User: The most distinctive residue of this site is a tyrosine, part of the catalytic machinery in this enzyme family. The target is an SDR family NAD(P)-dependent oxidoreductase from Parvularculaceae, and the binder is a minibinder of 84 residues.
Target sequence: MSSVLITGANRGIGLEFARQYAASGWTVHAACRQPHSAGELNALGGIRLHEIDVTDHNSIDALAAKIDEPIDVVIANAGVMGPRSDQQSFGSFDYEAWRAVMEVNLYGTVHTCEAFTPHLEKGDQKKLAVLSSKMGSIADTSGGLAHYRTSKTALNMAIMASAAGLAQKGIAAGIFHPGWVQTDMGGPSALITTEECVTGLRQQIAGLPVTAKPDFLTFDGEVLSW
Starting binder: GMTPEEEFAKLKELVGKLFNAIKDEDFKQKLNDFWINFDPDDVDDLEQLKMFAEEMKDLNGEADPEFGRIAQDLIDFLEELIAQ
That tyrosine is the target's Y148. What meets it at the start?

Model: The binder's D33, in the middle of helix 2, hydrogen-bonds to Y148 and to the target's S133. Helix 2 fills the pocket, with helices 1 and 3 on either side. Several binder acids face target arginines: D26 meets R149, D42 and D44 meet R33, and D58 meets R84. All structures here are computed, and every change in binding is a prediction, not a measurement.

User: Step 1 makes D26→P, near the start of helix 2. What happens?

Model: It is a poorer predicted binder, so the starting design stays the current lead. D26 hydrogen-bonds to the target's S142, pairs with R149 and packs against M135. P26 only grazes that area. The likely reason is that proline's side chain has neither a charge for R149 nor a polar group for S142. Further off, K12 also loses its salt bridge with the target's D184.

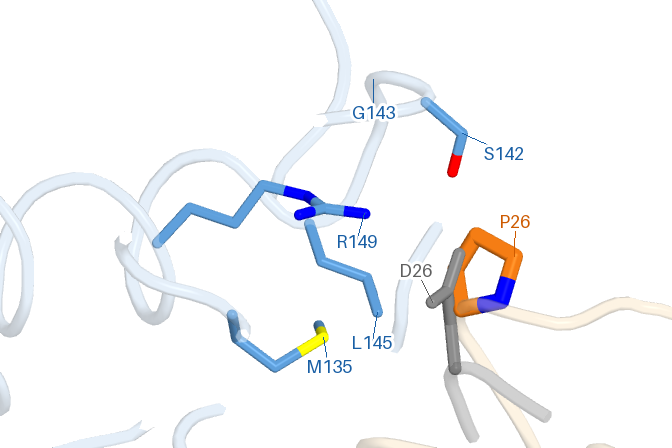
D26→P with the target's M135, S142, G143, L145 and R149; the old side chain is gray, the new one orange and the target's residues blue. These views use one predicted model apiece and draw its polar contacts as dashes; a bond that most other predictions lack is treated as absent in the text.

User: Step 2 tries D58→L on helix 3. Does a greasy side chain suit that spot?

Model: Not by the prediction: this is a poorer predicted binder, and the current lead stands. D58 forms a salt bridge with the target's R84, while L58 hardly reaches it. Leucine cannot answer the arginine's charge, which probably accounts for the drop. The salt bridge between K12 and the target's D184 is missing here too.

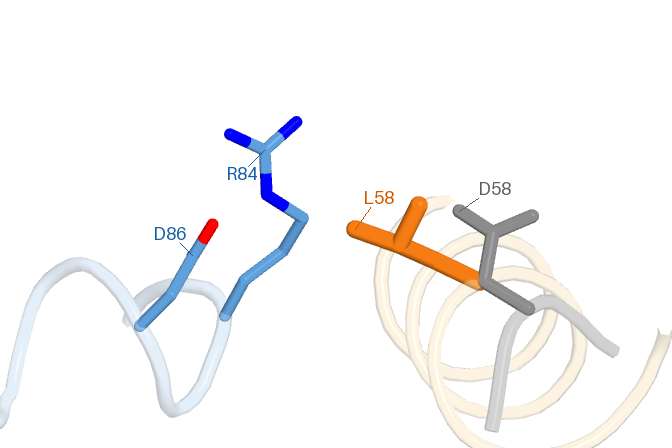
D58→L beside the target's R84 and D86.

User: And F8→W, on helix 1, in step 3?

Model: The predicted binding is about the same, so the change is not carried forward. F8 has only a slight contact with the target's R11, whereas W8 packs against it. The larger aromatic ring finds more to touch, but one extra contact at this spot is perhaps too little to matter.

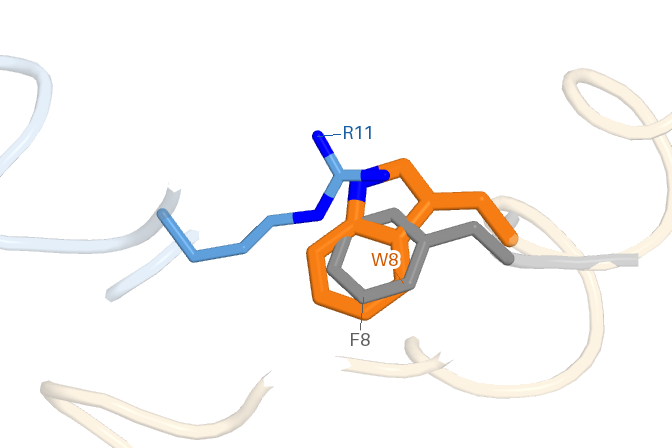
F8→W next to the target's R11.

User: Step 4 puts a long side chain where there was none: G16→M, also on helix 1.

Model: It is neither a better nor a poorer predicted binder, and the current lead stays. G16 just brushes the target's M185. M16 packs on T183, and the binder's K12 now does so as well. The added bulk seems to be tolerated rather than rewarded.

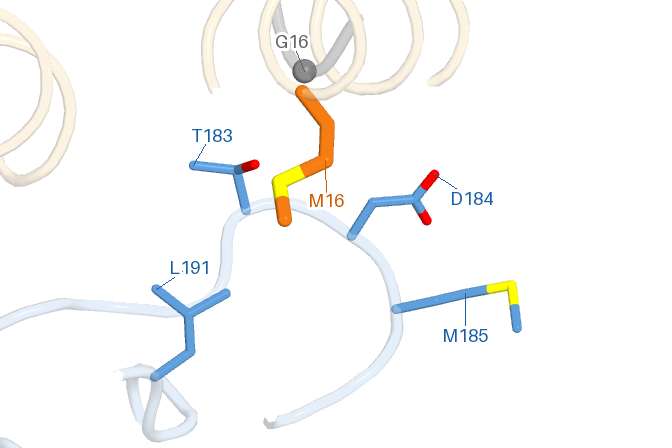
G16→M with the target's T183, D184, M185 and L191.

User: Step 5 makes two changes at once, K30→E on helix 2 and F38→V in the loop after it. How does the pair do?

Model: The pair is a better predicted binder and becomes the current lead. K30 packs on the target's M81 and L145 and hydrogen-bonds to the backbone of P83. E30 keeps M81, trades L145 for Y148, and hydrogen-bonds to the backbone of G82 instead. At 38, both side chains have only a faint contact with R11. The visible rearrangement is at 30, but the two changes come together, so neither can be given the credit.

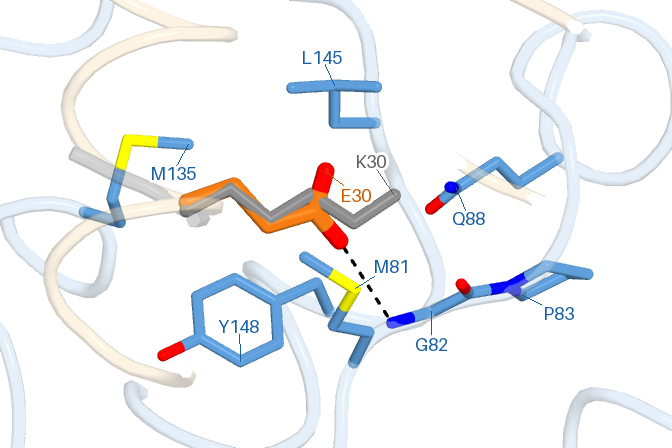
K30→E with the target's M81, G82, P83, Q88, M135, L145 and Y148; F38→V is made in the same step.

User: Step 6 is a subtle one, D39→E in the loop. Same charge, slightly longer. Does it matter?

Model: A great deal: it is a much poorer predicted binder, and the lead from step 5 stays. D39 hydrogen-bonds to the target's N10. E39 leaves N10, packs on R11 and hydrogen-bonds to the backbone of G12, and the whole binder shifts. F27 then loses S85, E30 loses its hydrogen bond to G82, and F34 loses V80. As the charge is unchanged, the extra length is the likely culprit.

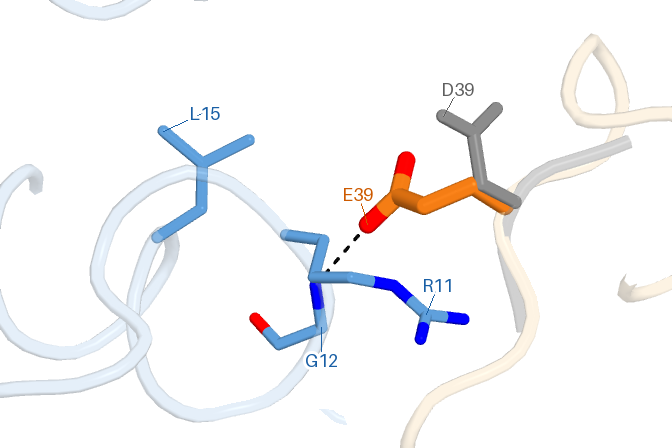
D39→E near the target's R11, G12 and L15, with the old binder laid onto the new pose.

User: Step 7 pairs K12→D on helix 1 with F52→L on helix 3.

Model: This is a much poorer predicted binder, and the current lead is kept. K12 has a salt bridge with the target's D184, and F52 packs on M81. Neither D12 nor L52 holds any steady contact. An acid facing D184 should be repelled rather than attracted, which may contribute, but the two changes cannot be separated. Q29 does gain a hydrogen bond to the target's H177, without rescuing the design.

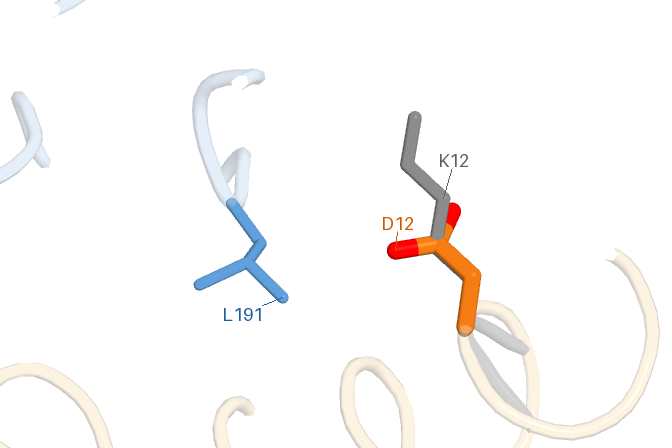
K12→D, made together with F52→L, near the target's L191, with the old binder laid onto the new pose.

User: Step 8 also has two, V38→W and D42→L, both in the loop between helices 2 and 3.

Model: Together they give a poorer predicted binder, so the current lead holds. D42 has a salt bridge with the target's R33; L42 only packs against it, and D44 loses its own salt bridge with R33. W38, like V38, barely meets R11. The loss of charge pairing at R33 is a plausible reason, though the part played by W38 is unknown.

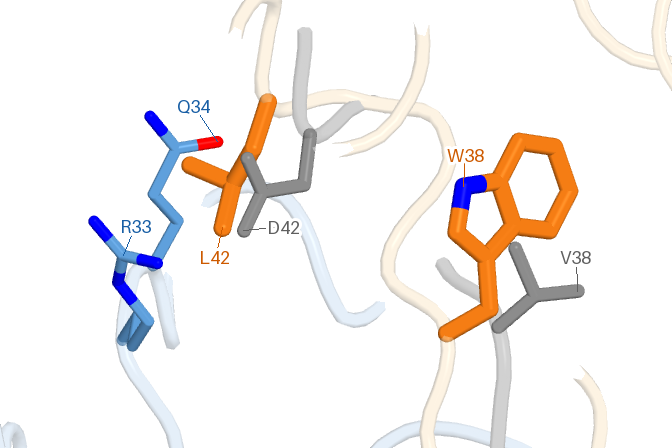
V38→W and D42→L near the target's R33 and Q34.

User: What about position 38 alone? Step 9 makes V38→Q.

Model: It is a much poorer predicted binder, and the current lead remains. V38 has a marginal contact with the target's R11, and Q38 an equally marginal one with G12. Yet the binder shifts: F27 loses S85, E30 loses its hydrogen bond to G82, and D33 no longer packs on Y148. The contacts at 38 itself do not explain so large a drop.

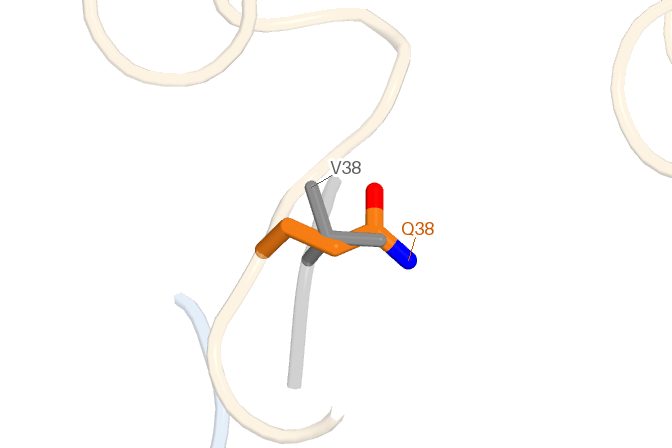
V38→Q, with the old binder laid onto the new pose; no target residue is close enough to be drawn.

User: Step 10 goes back to position 26 with D26→E, which keeps the acid.

Model: Again a poorer predicted binder, and again no change of lead. E26 retains the hydrogen bond to the target's S142 and the salt bridge with R149, but not the packing on M135. The longer side chain may fit less well, though the contacts explain the result only in part.

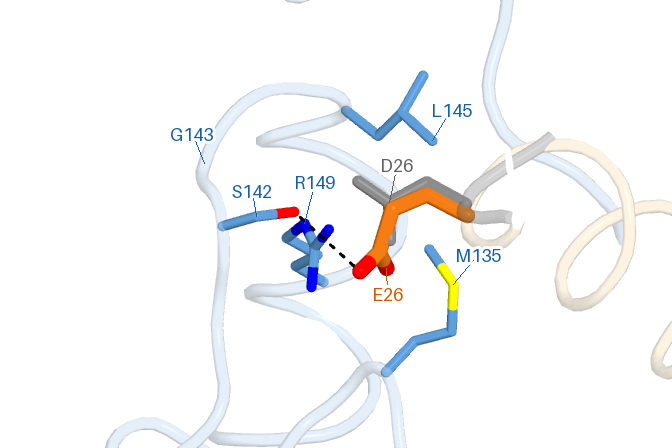
D26→E with the target's M135, S142, G143, L145 and R149.

User: Step 11 goes the other way, shortening an acid on helix 3: E55→D.

Model: That one is a better predicted binder, and it takes over as the current lead. E55 packs on the target's R84 and S85 and hydrogen-bonds to S85, both backbone and side chain. D55 keeps all of this and adds a salt bridge with R84. The new charge pairing is the likely source of the gain.

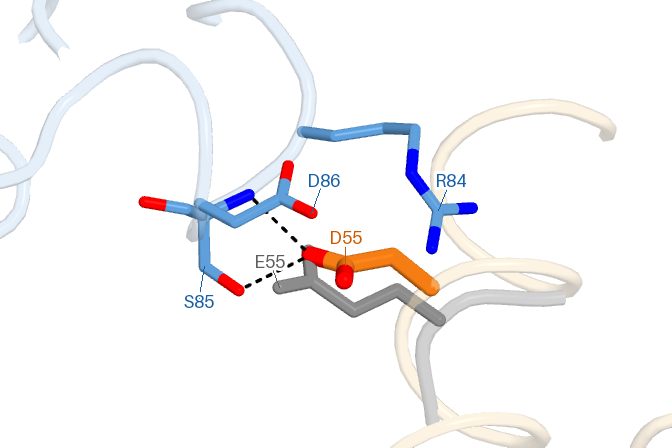
E55→D with the target's R84, S85 and D86.

User: Step 12 returns to position 30, now with E30→Y.

Model: Y30 makes a better predicted binder, and the design becomes the current lead. E30 packs on the target's M81 and Y148 and hydrogen-bonds to the backbone of G82. Y30 keeps those contacts, packs on M135 and L145 as well, and adds a hydrogen bond to Q88. A large aromatic ring with a polar hydroxyl seems to suit this mix of greasy and polar neighbors. D26 loses its packing on M135, evidently at no net cost.

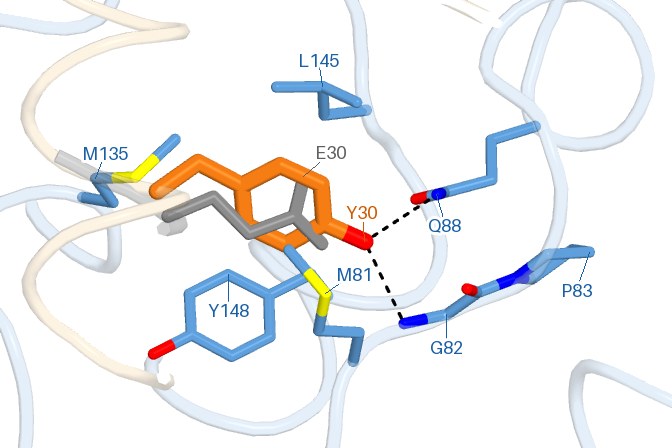
E30→Y with the target's M81, G82, P83, Q88, M135, L145 and Y148.

User: Does a bigger ring help on helix 1 too? Step 13 is F19→W.

Model: It leaves predicted binding about where it was, so F19 stays in the lead. F19 packs on the target's W180; W19 does the same and also touches M185 and L191. There appears to be room for the larger ring, but the extra packing brings no predicted benefit.

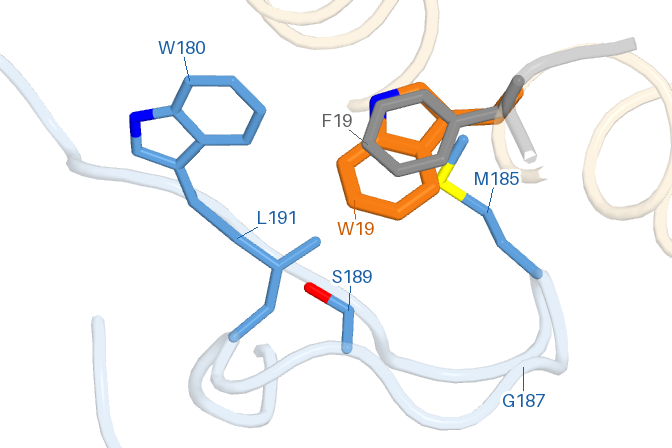
F19→W with the target's W180, M185, G187, S189 and L191.

User: Step 14 trims a polar side chain at the end of helix 2, N37→S.

Model: Predicted binding hardly moves, and the lead is unchanged. N37 hydrogen-bonds to the backbone of the target's I13 and G14 and to the side chain of N77. The smaller S37 keeps just a light contact with N77. Losing those bonds might be expected to hurt, and the contacts do not show why it doesn't.

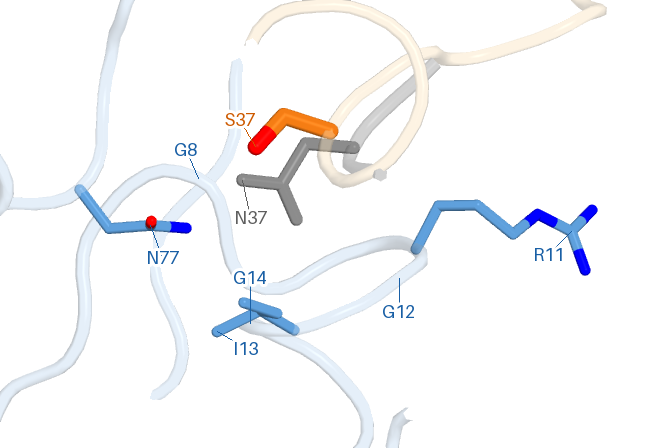
N37→S with the target's G8, R11, G12, I13, G14 and N77.

User: Step 15, P40→I, in the loop?

Model: No real difference in predicted binding, so P40 stays. P40 packs on the target's R11, while I40 only skims it. Q29 also loses its hydrogen bond to W180. The packing on R11 probably contributes little.

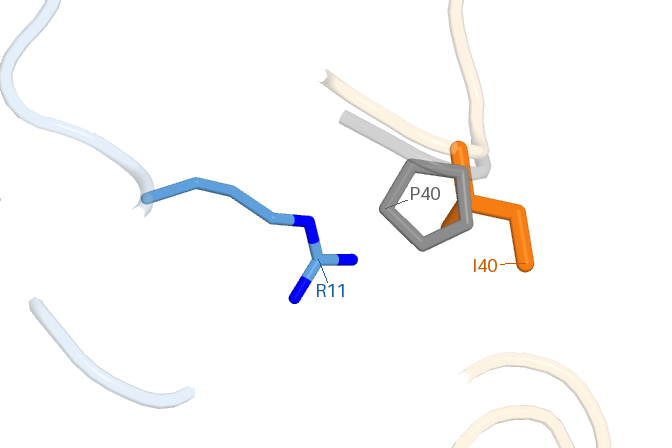
P40→I beside the target's R11.

User: Step 16 changes D33→N, the residue facing Y148, along with N37→A.

Model: The double change is a much poorer predicted binder, and the current lead stays. N33 keeps the hydrogen bonds to the target's S133 and Y148 but loses the packing on Y148. A37 touches nothing steadily. Since N37→S gave up the same hydrogen bonds without a penalty, suspicion falls on D33→N, which removes a negative charge. No step tests it alone, so that remains a guess.

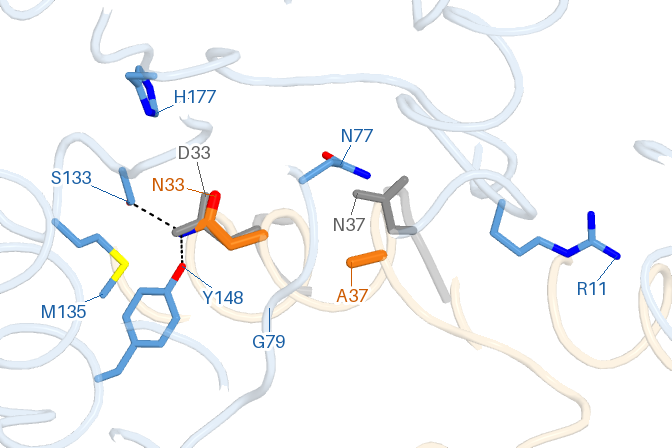
D33→N and N37→A with the target's R11, N77, G79, S133, M135, Y148 and H177.

User: And step 17, Q29→E on helix 2?

Model: It comes out level with the lead in predicted binding and is not adopted. E29 keeps Q29's packing on the target's K134, M135, H177 and W180 and its hydrogen bond to W180, and adds one to H177. With the surroundings nearly unchanged, the added charge seems to make little difference.

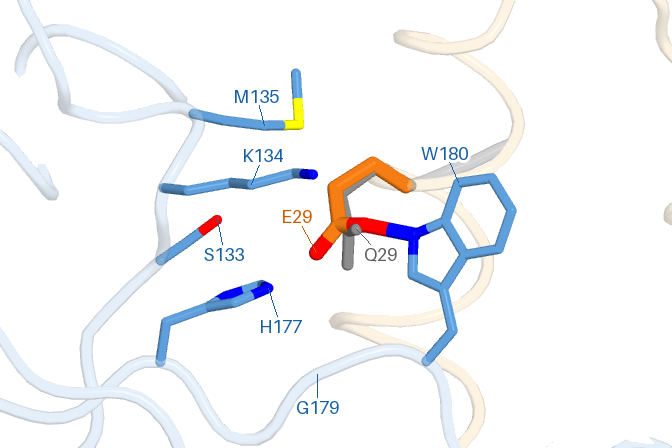
Q29→E with the target's S133, K134, M135, H177, G179 and W180.

User: So which design ends up best?

Model: The one from step 12, which carries K30→Y (by way of E30), F38→V and E55→D. It is a far better predicted binder than the start.
Final binder: GMTPEEEFAKLKELVGKLFNAIKDEDFKQYLNDFWINVDPDDVDDLEQLKMFAEDMKDLNGEADPEFGRIAQDLIDFLEELIAQ

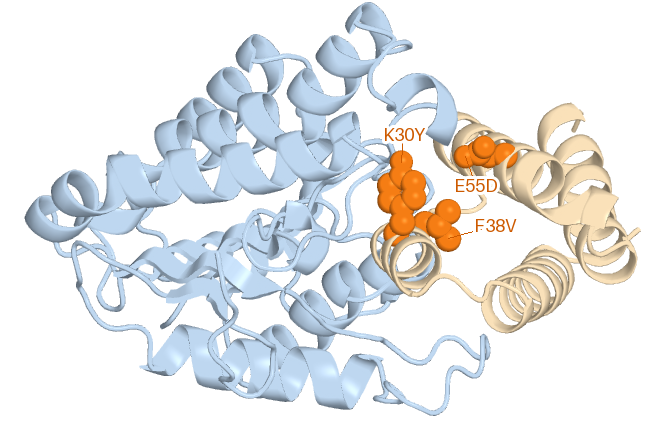
The whole final complex, target pale blue and binder pale orange, with the side chains that differ from the start, at 30, 38 and 55, as orange spheres.

User: What does this target want from a binder, then?

Model: The predictions favor a helix 2 that fills the pocket around Y148, with a large aromatic at 30 that can also hydrogen-bond, and aspartate at 33, though D33 was only tested alongside N37. They favor short acids facing the target's arginines: D26 for R149, and D55 and D58 for R84. D42 for R33 probably belongs with them, but it was changed only together with 38.

Length matters as well as charge, since glutamate does worse than aspartate at 26, 39 and 55. K12, opposite the target's D184, and F52, on M81, look worth keeping, though they were only changed as a pair. At 38, valine is the safe choice and glutamine is one to avoid, for reasons the contacts don't reveal.

Positions 8, 16, 19, 29 and 40 tolerate the changes tried, as does 37 when it becomes serine. More contact there brings no predicted gain, so the effort is better spent on the pocket and the arginines.